The target, a YdcH family protein from Brevundimonas sp.: NHRNVIPHGRHPGAQSTGPLDKEAQAMTIEARIRELGNRHRNLDTAIQKETTHPATDPLYLKSLKLRKLRLKEQIAGLERQSG

The starting design, a 94-residue minibinder: MEEKTDKLLDKIEKQIEEIFEARKKGSSSDDIKKLVKELEESVKELVEAYEEMKENGEASAEQIKQMKEQIKMLIDIADAFSKAVKKKEEKKKS

Predicted complex (target, then binder):
Amino acid sequence: NHRNVIPHGRHPGAQSTGPLDKEAQAMTIEARIRELGNRHRNLDTAIQKETTHPATDPLYLKSLKLRKLRLKEQIAGLERQSG
Amino acid sequence: MEEKTDKLLDKIEKQIEEIFEARKKGSSSDDIKKLVKELEESVKELVEAYEEMKENGEASAEQIKQMKEQIKMLIDIADAFSKAVKKKEEKKKS
Repeated sequence: NHRNVIPHGRHPGAQSTGPLDKEAQAMTIEARIRELGNRHRNLDTAIQKETTHPATDPLYLKSLKLRKLRLKEQIAGLERQSG
Repeated sequence: MEEKTDKLLDKIEKQIEEIFEARKKGSSSDDIKKLVKELEESVKELVEAYEEMKENGEASAEQIKQMKEQIKMLIDIADAFSKAVKKKEEKKKS
């Protein structure tokens, strides 16, 4: 029965703060910038594909460009916070 | 104020997706018209929030330029949706 025993030899100390927490937080910000950059690049590819497709709804294309602009601003904002 | 505008932009992006989905599903002109009106109201709120940021000195010249570009694109999108709904209504009536 799990409720009867709380052994000291096993504990969730791996989840507590340790000497790597600052590096993990810094990598989280850098990982976020990298993730947004990936989304921006994927969206750029989607925009190029839609631009060359003759049946593309120009309004849909404009909505993709809006999202790309916003991603650029989000990345710039994170870079200002980190610098 | 920056958190408020981020939330408004999230809402606006979802509203745009919802309109595209409604058009794809063949939703009624009245349903799409209501969604477009809601989008227009959200864009108006965003414009007001950006004007407040400008008045409070919370935006750099580059940020103001980007805000203007966003607003122009959003107005163009909302206007295009509105025109498409009117065109659909006229076709149905004739």

The target site was largely helical. It combined the hydrophobic Leu59, Tyr60, Leu66 and Leu69 with the basic Lys62, Lys65, Arg67 and Arg70, flanked by Glu73 and the loop residue Asp57. The binder's first helix met the arginines with acidic side chains, while its third helix lay along the leucines. All structures and outcomes described here were computed rather than measured, and real binding may differ. Each design was compared with the baseline, the best design up to that point.

## Design 1: positions 66 and 74

With lysine in place of Gln66 and isoleucine in place of Leu74, neither variant nor baseline was the better predicted binder. On the binder's third helix, Lys66 kept the contact with target Glu73 and added a salt bridge, while Ile74 rested against target Leu66 as leucine had. Exposed charge pairs often barely repay the cost of shedding water, which may have applied here. Neither replacement was kept.

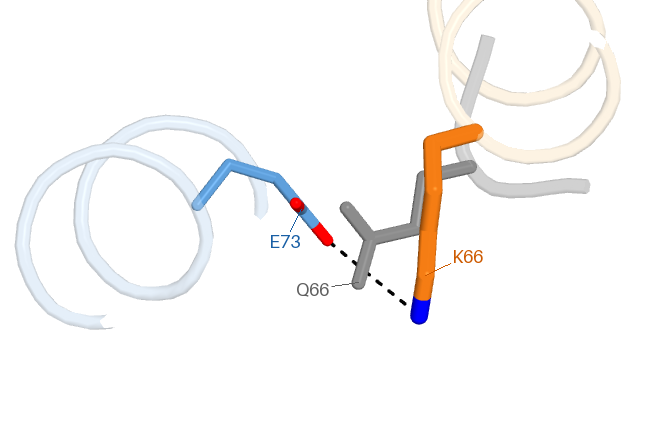
Lysine in place of Gln66 beside target Glu73, with the old side chain gray, the new one orange and the target blue. Each close-up shows one of several predicted models, with close polar atoms joined by dashes; the text goes by what most predictions agree on, which may be fewer bonds.

## Design 2: position 66

Alanine in place of Gln66 gave a better predicted interface than the baseline. The small side chain still touched target Glu73, and binder Gln63 gained a contact with target Arg80. Alanine favors helices and has no flexible side chain to immobilize, so it may have allowed a less costly approach. This design became the baseline.

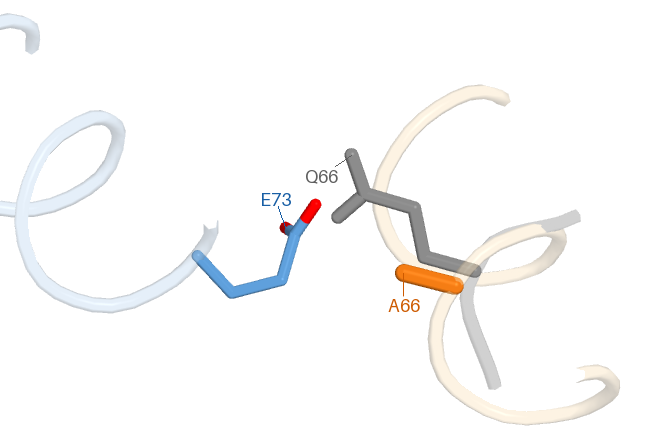
Alanine in place of Gln66, beside target Glu73.

## Design 3: positions 9 and 77

Alanine in place of Leu9 and aspartate in place of Ile77 brought a large predicted loss in complex formation. Leu9 had leaned on target Arg70, and Ile77 on target Leu59, Lys62 and Ser63. The variant could not be placed reliably. Burying a carboxylate where isoleucine had been was a plausible cause, though the shortening of Leu9 may have contributed.

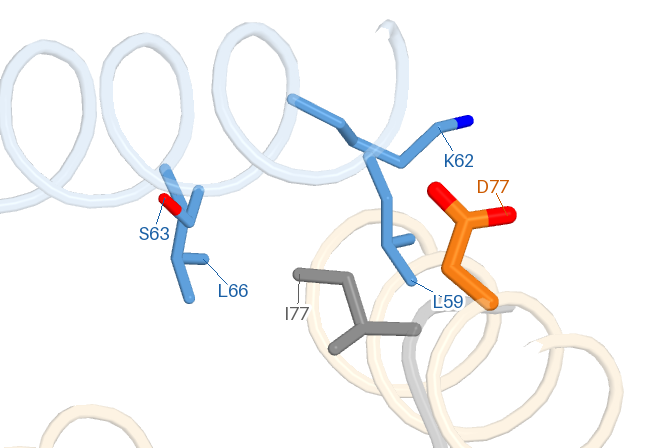
Aspartate in place of Ile77, overlaid on the earlier pose, with target Leu59, Lys62, Ser63 and Leu66.

## Design 4: positions 13 and 20

Lysine in place of Glu13 and tyrosine in place of Phe20 severely hindered predicted binding. On the first helix, Glu13 had touched target Arg67 and paired with Arg70, while Phe20 had covered target Leu59 and Tyr60. No dependable complex emerged. Lysine probably repelled the arginines, but its effect could not be separated from that of the added hydroxyl.

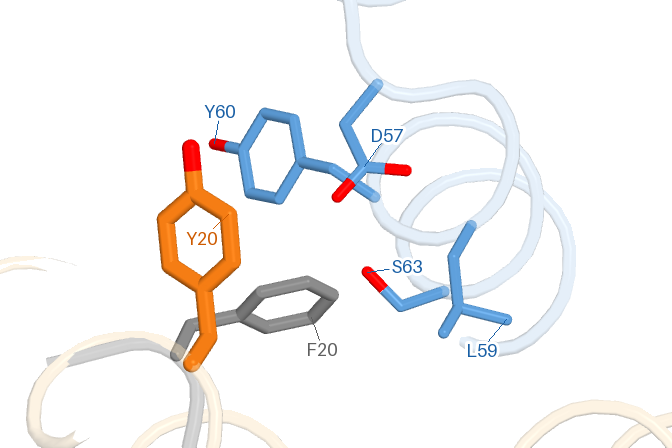
Tyrosine in place of Phe20, overlaid on the earlier pose, with target Asp57, Leu59, Tyr60 and Ser63.

## Design 5: position 9

With phenylalanine in place of Leu9, engagement with the target was expected to be preserved. The ring kept leucine's contact with target Arg70 and also reached Leu66. This first-helix position evidently had room for a larger hydrophobic group, but the added contact brought no clear advantage, and leucine stayed.

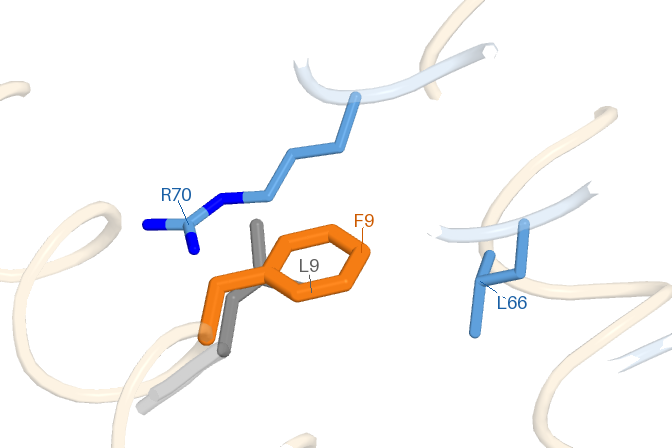
Phenylalanine in place of Leu9, with target Leu66 and Arg70.

## Design 6: positions 20 and 23

Between the baseline and a variant with methionine in place of Phe20 and tyrosine in place of Arg23, the baseline was by far the better predicted binder. The replacements removed both the ring against target Leu59 and Tyr60 and the charge that paired with target Asp57. The variant's position became uncertain, perhaps because this end of the first helix had lost its anchorage.

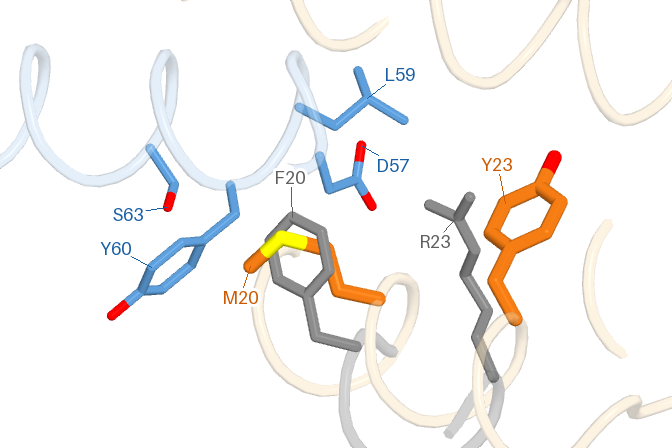
Methionine and tyrosine in place of Phe20 and Arg23, with target Asp57, Leu59, Tyr60 and Ser63.

## Design 7: positions 10 and 17

Valine in place of Asp10 and arginine in place of Glu17 gave a far worse predicted interface, with no reliable binding arrangement. Asp10 had formed a salt bridge with target Arg70, and Glu17 with target Arg67. Removing one negative charge and reversing the other probably spoiled the first helix's match to this basic patch.

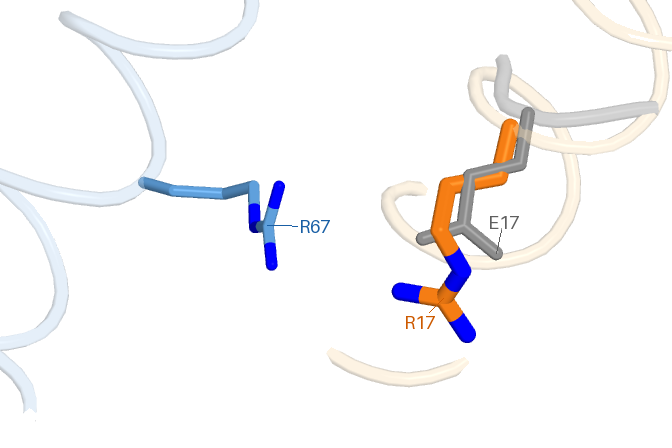
Arginine in place of Glu17, with target Arg67.

## Design 8: positions 13 and 70

Alanine in place of Glu13 and phenylalanine in place of Gln70 caused a large computed loss in complex formation. Glu13 had engaged target Arg67 and Arg70, and binder Gln70 had lain against target Leu66 and Leu69. The missing carboxylate, crowding by a rigid ring, or both could have been responsible; the modelled complex was too uncertain to tell.

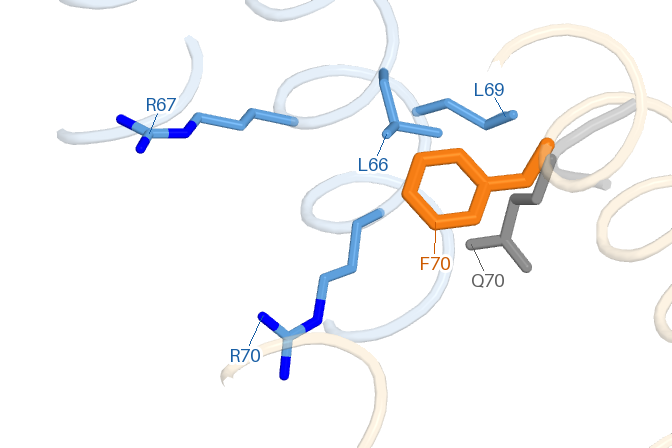
Phenylalanine in place of Gln70, overlaid on the earlier pose, with target Leu66, Arg67, Leu69 and Arg70.

## Design 9: position 80

Leucine in place of Ala80 hindered predicted binding. Either residue reached target Leu59 from the third helix, and in the variant binder Phe20 gained a contact with target Ser63. The contacts did not explain the decline, although a small residue may simply have fitted the gap better.

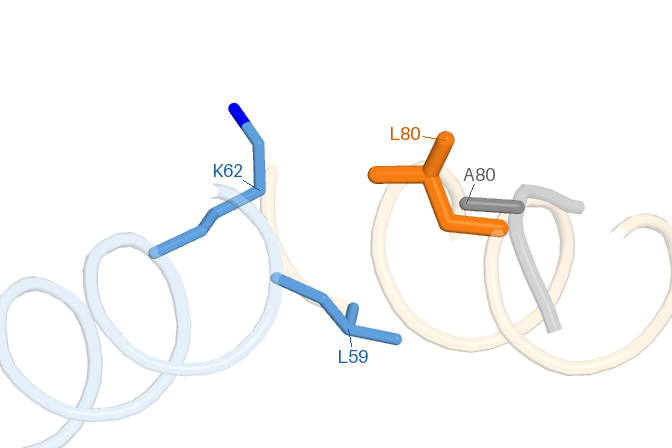
Leucine in place of Ala80, with target Leu59 and Lys62.

## Design 10: positions 20 and 63

With tyrosine in place of Phe20 and glutamate in place of Gln63, engagement was expected to be greatly impaired. Phe20 had met target Leu59 and Tyr60, and Gln63 target Arg80. Although glutamate could in principle pair with that arginine, no convincing complex formed. Tyrosine at position 20 had now accompanied a collapse twice, which cast suspicion on its hydroxyl without isolating it.

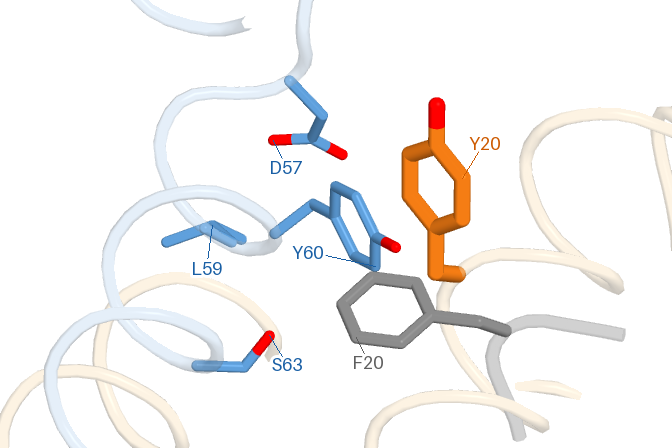
Tyrosine in place of Phe20, with target Asp57, Leu59, Tyr60 and Ser63.

## Design 11: position 70

Leucine in place of Gln70 left variant and baseline about equal as predicted binders. Leucine retained the contacts with target Leu66 and Leu69 and extended to Arg70, but binder Gln63 lost touch with target Arg80. A nonpolar side chain seemed compatible with this patch, and the loss elsewhere may have offset any benefit. The baseline was unchanged.

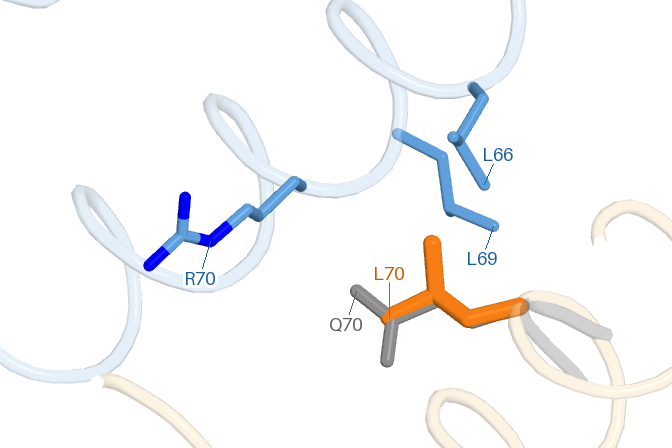
Leucine in place of Gln70, with target Leu66, Leu69 and Arg70.

## Design 12: position 20

Threonine in place of Phe20 made the predicted interface far worse. Where the ring had spanned target Leu59 and Tyr60, threonine made no lasting contact. The third helix's contacts also shifted: binder Ile77 traded target Leu59 for Leu66, and binder Gln70 left Leu66. This lone replacement suggested that Phe20 helped to seat both helices.

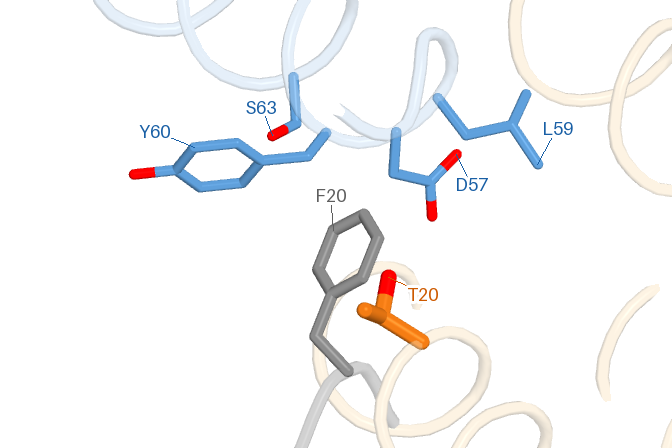
Threonine in place of Phe20, with target Asp57, Leu59, Tyr60 and Ser63.

## Design 13: position 81

Tyrosine in place of Phe81 led to a large predicted loss in complex formation. The third-helix ring still touched target Leu59, but binder Phe20 exchanged that leucine for target Asp57. Binder Gln63 and Gln70 lost target Arg80 and Leu69, respectively. Gains elsewhere, including a salt bridge from binder Glu13 to target Arg67, did not compensate. The hydroxyl may have disturbed the hydrophobic cluster around Leu59.

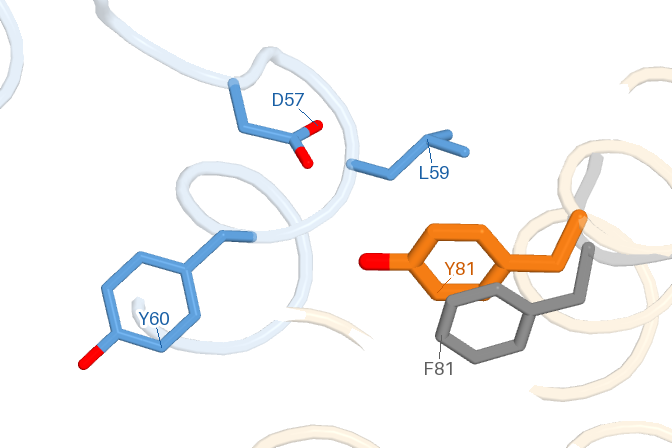
Tyrosine in place of Phe81, with target Asp57, Leu59 and Tyr60.

## Design 14: position 6

Isoleucine in place of Asp6 weakened predicted binding. A backbone hydrogen bond with target Arg70 survived, but the salt bridge to that arginine and a hydrogen bond to target Gln74 disappeared. A hydrocarbon side chain could supply neither, which probably accounted for the decline.

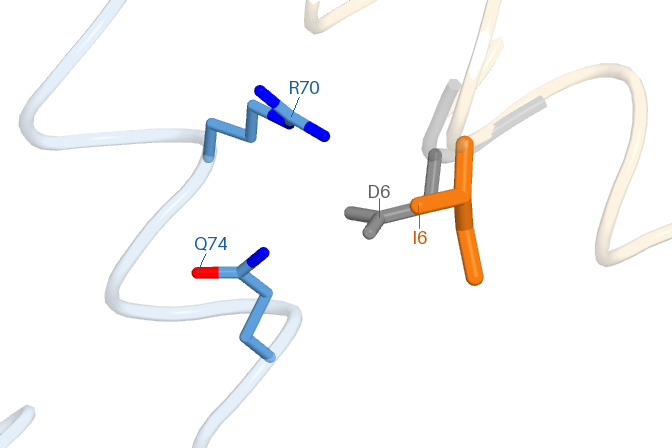
Isoleucine in place of Asp6, with target Arg70 and Gln74.

## Design 15: position 9

With aspartate in place of Leu9, engagement was expected to be impaired. Asp9 kept the contact with target Arg70 and formed a salt bridge to it, but binder Asp6 and Asp10 lost theirs, and the backbone hydrogen bond of Asp6 went too. The added acid appeared to compete for an arginine that was already well paired.

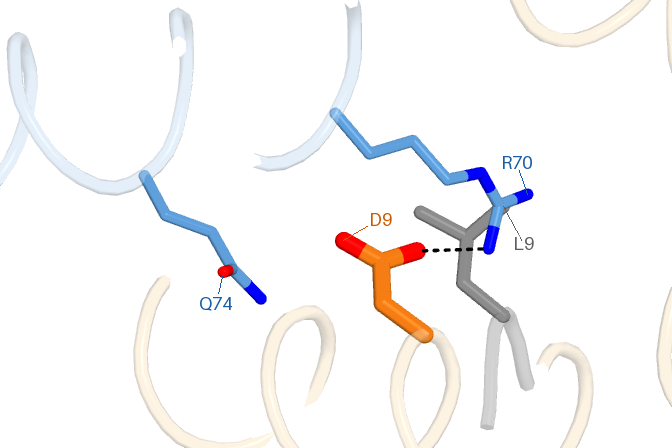
Aspartate in place of Leu9, with target Arg70 and Gln74.

## Design 16: positions 13 and 76

Against a variant with glutamine in place of Glu13 and glycine in place of Asp76, the baseline was the better predicted binder. Gln13 only grazed target Arg67 and Arg70, without the former salt bridge to Arg70, and Gly76 gave up the pairing with target Lys62. Either lost charge could have mattered, and glycine may also have loosened the third helix.

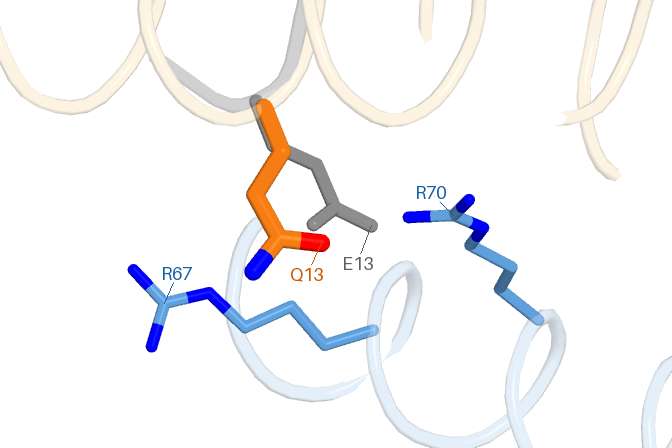
Glutamine in place of Glu13, with target Arg67 and Arg70.

## Design 17: position 63

Phenylalanine in place of Gln63 gave a predicted interface about equal to the baseline. The ring merely brushed target Arg80, where glutamine had rested, and binder Phe20 picked up target Ser63. The new ring apparently found little surface to cover and was not retained.

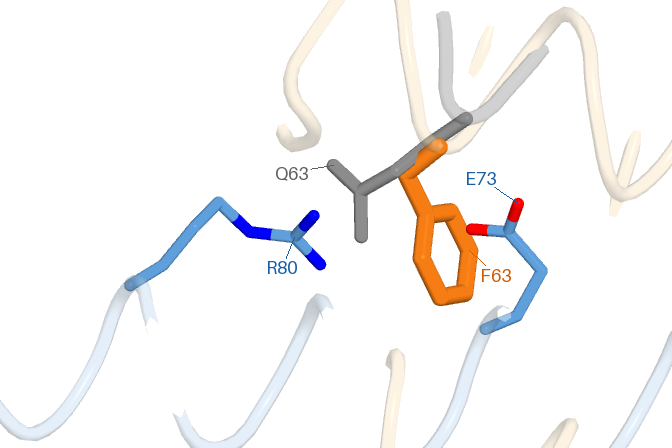
Phenylalanine in place of Gln63, with target Glu73 and Arg80.

## Design 18: positions 63 and 70

Tryptophan in place of Gln63 and methionine in place of Gln70 produced a predicted gain in complex formation. Trp63 lay against target Glu73 instead of Arg80, which now met the binder's loop residue Ser60. Met70 kept target Leu66 and Leu69 and added Arg70. The broad indole and flexible methionine may have fitted the surface more closely, but neither was tested alone, and leucine at position 70 had reached the same residues without benefit. Both replacements were kept.

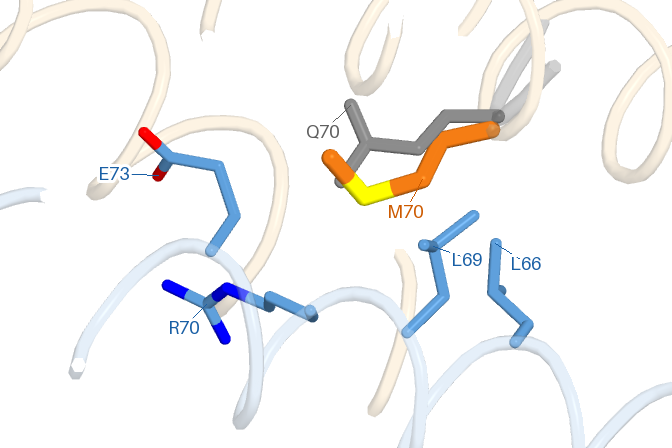
Methionine in place of Gln70, with target Leu66, Leu69, Arg70 and Glu73.

## What the predictions favored

Design 18 was the best overall. It carried Trp63, Ala66 and Met70, and its confidently modelled interface was predicted to be far better than the starting one.

Its sequence: MEEKTDKLLDKIEKQIEEIFEARKKGSSSDDIKKLVKELEESVKELVEAYEEMKENGEASAEWIKAMKEMIKMLIDIADAFSKAVKKKEEKKKS

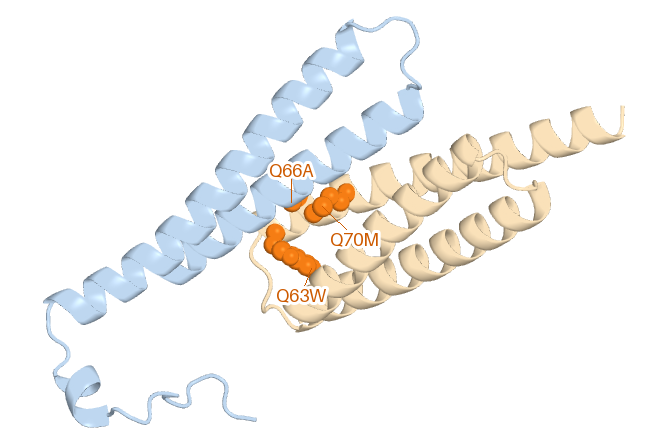
The final complex, with the target pale blue, the binder pale orange and side chains differing from the start as orange spheres.

The predictions favored an acidic first helix, with binder Asp6, Asp10, Glu13 and Glu17 facing target Arg67 and Arg70, and leucine or phenylalanine at position 9. Binder Arg23 and Asp76 supplied further charge pairs with target Asp57 and Lys62, though neither was varied alone. Around target Leu59, the preferred binder residues were the nonpolar Phe20, Ile77 and Phe81 and the small Ala80. Binder Met70, Met73 and Leu74 covered target Leu66, while a small residue at 66 and tryptophan at 63 met target Glu73.

The predictions argued against removing or reversing the binder's acidic charges, adding a competing acid at 9, shrinking Phe20, enlarging Ala80, or bringing hydroxyls or charges into the cluster around target Leu59.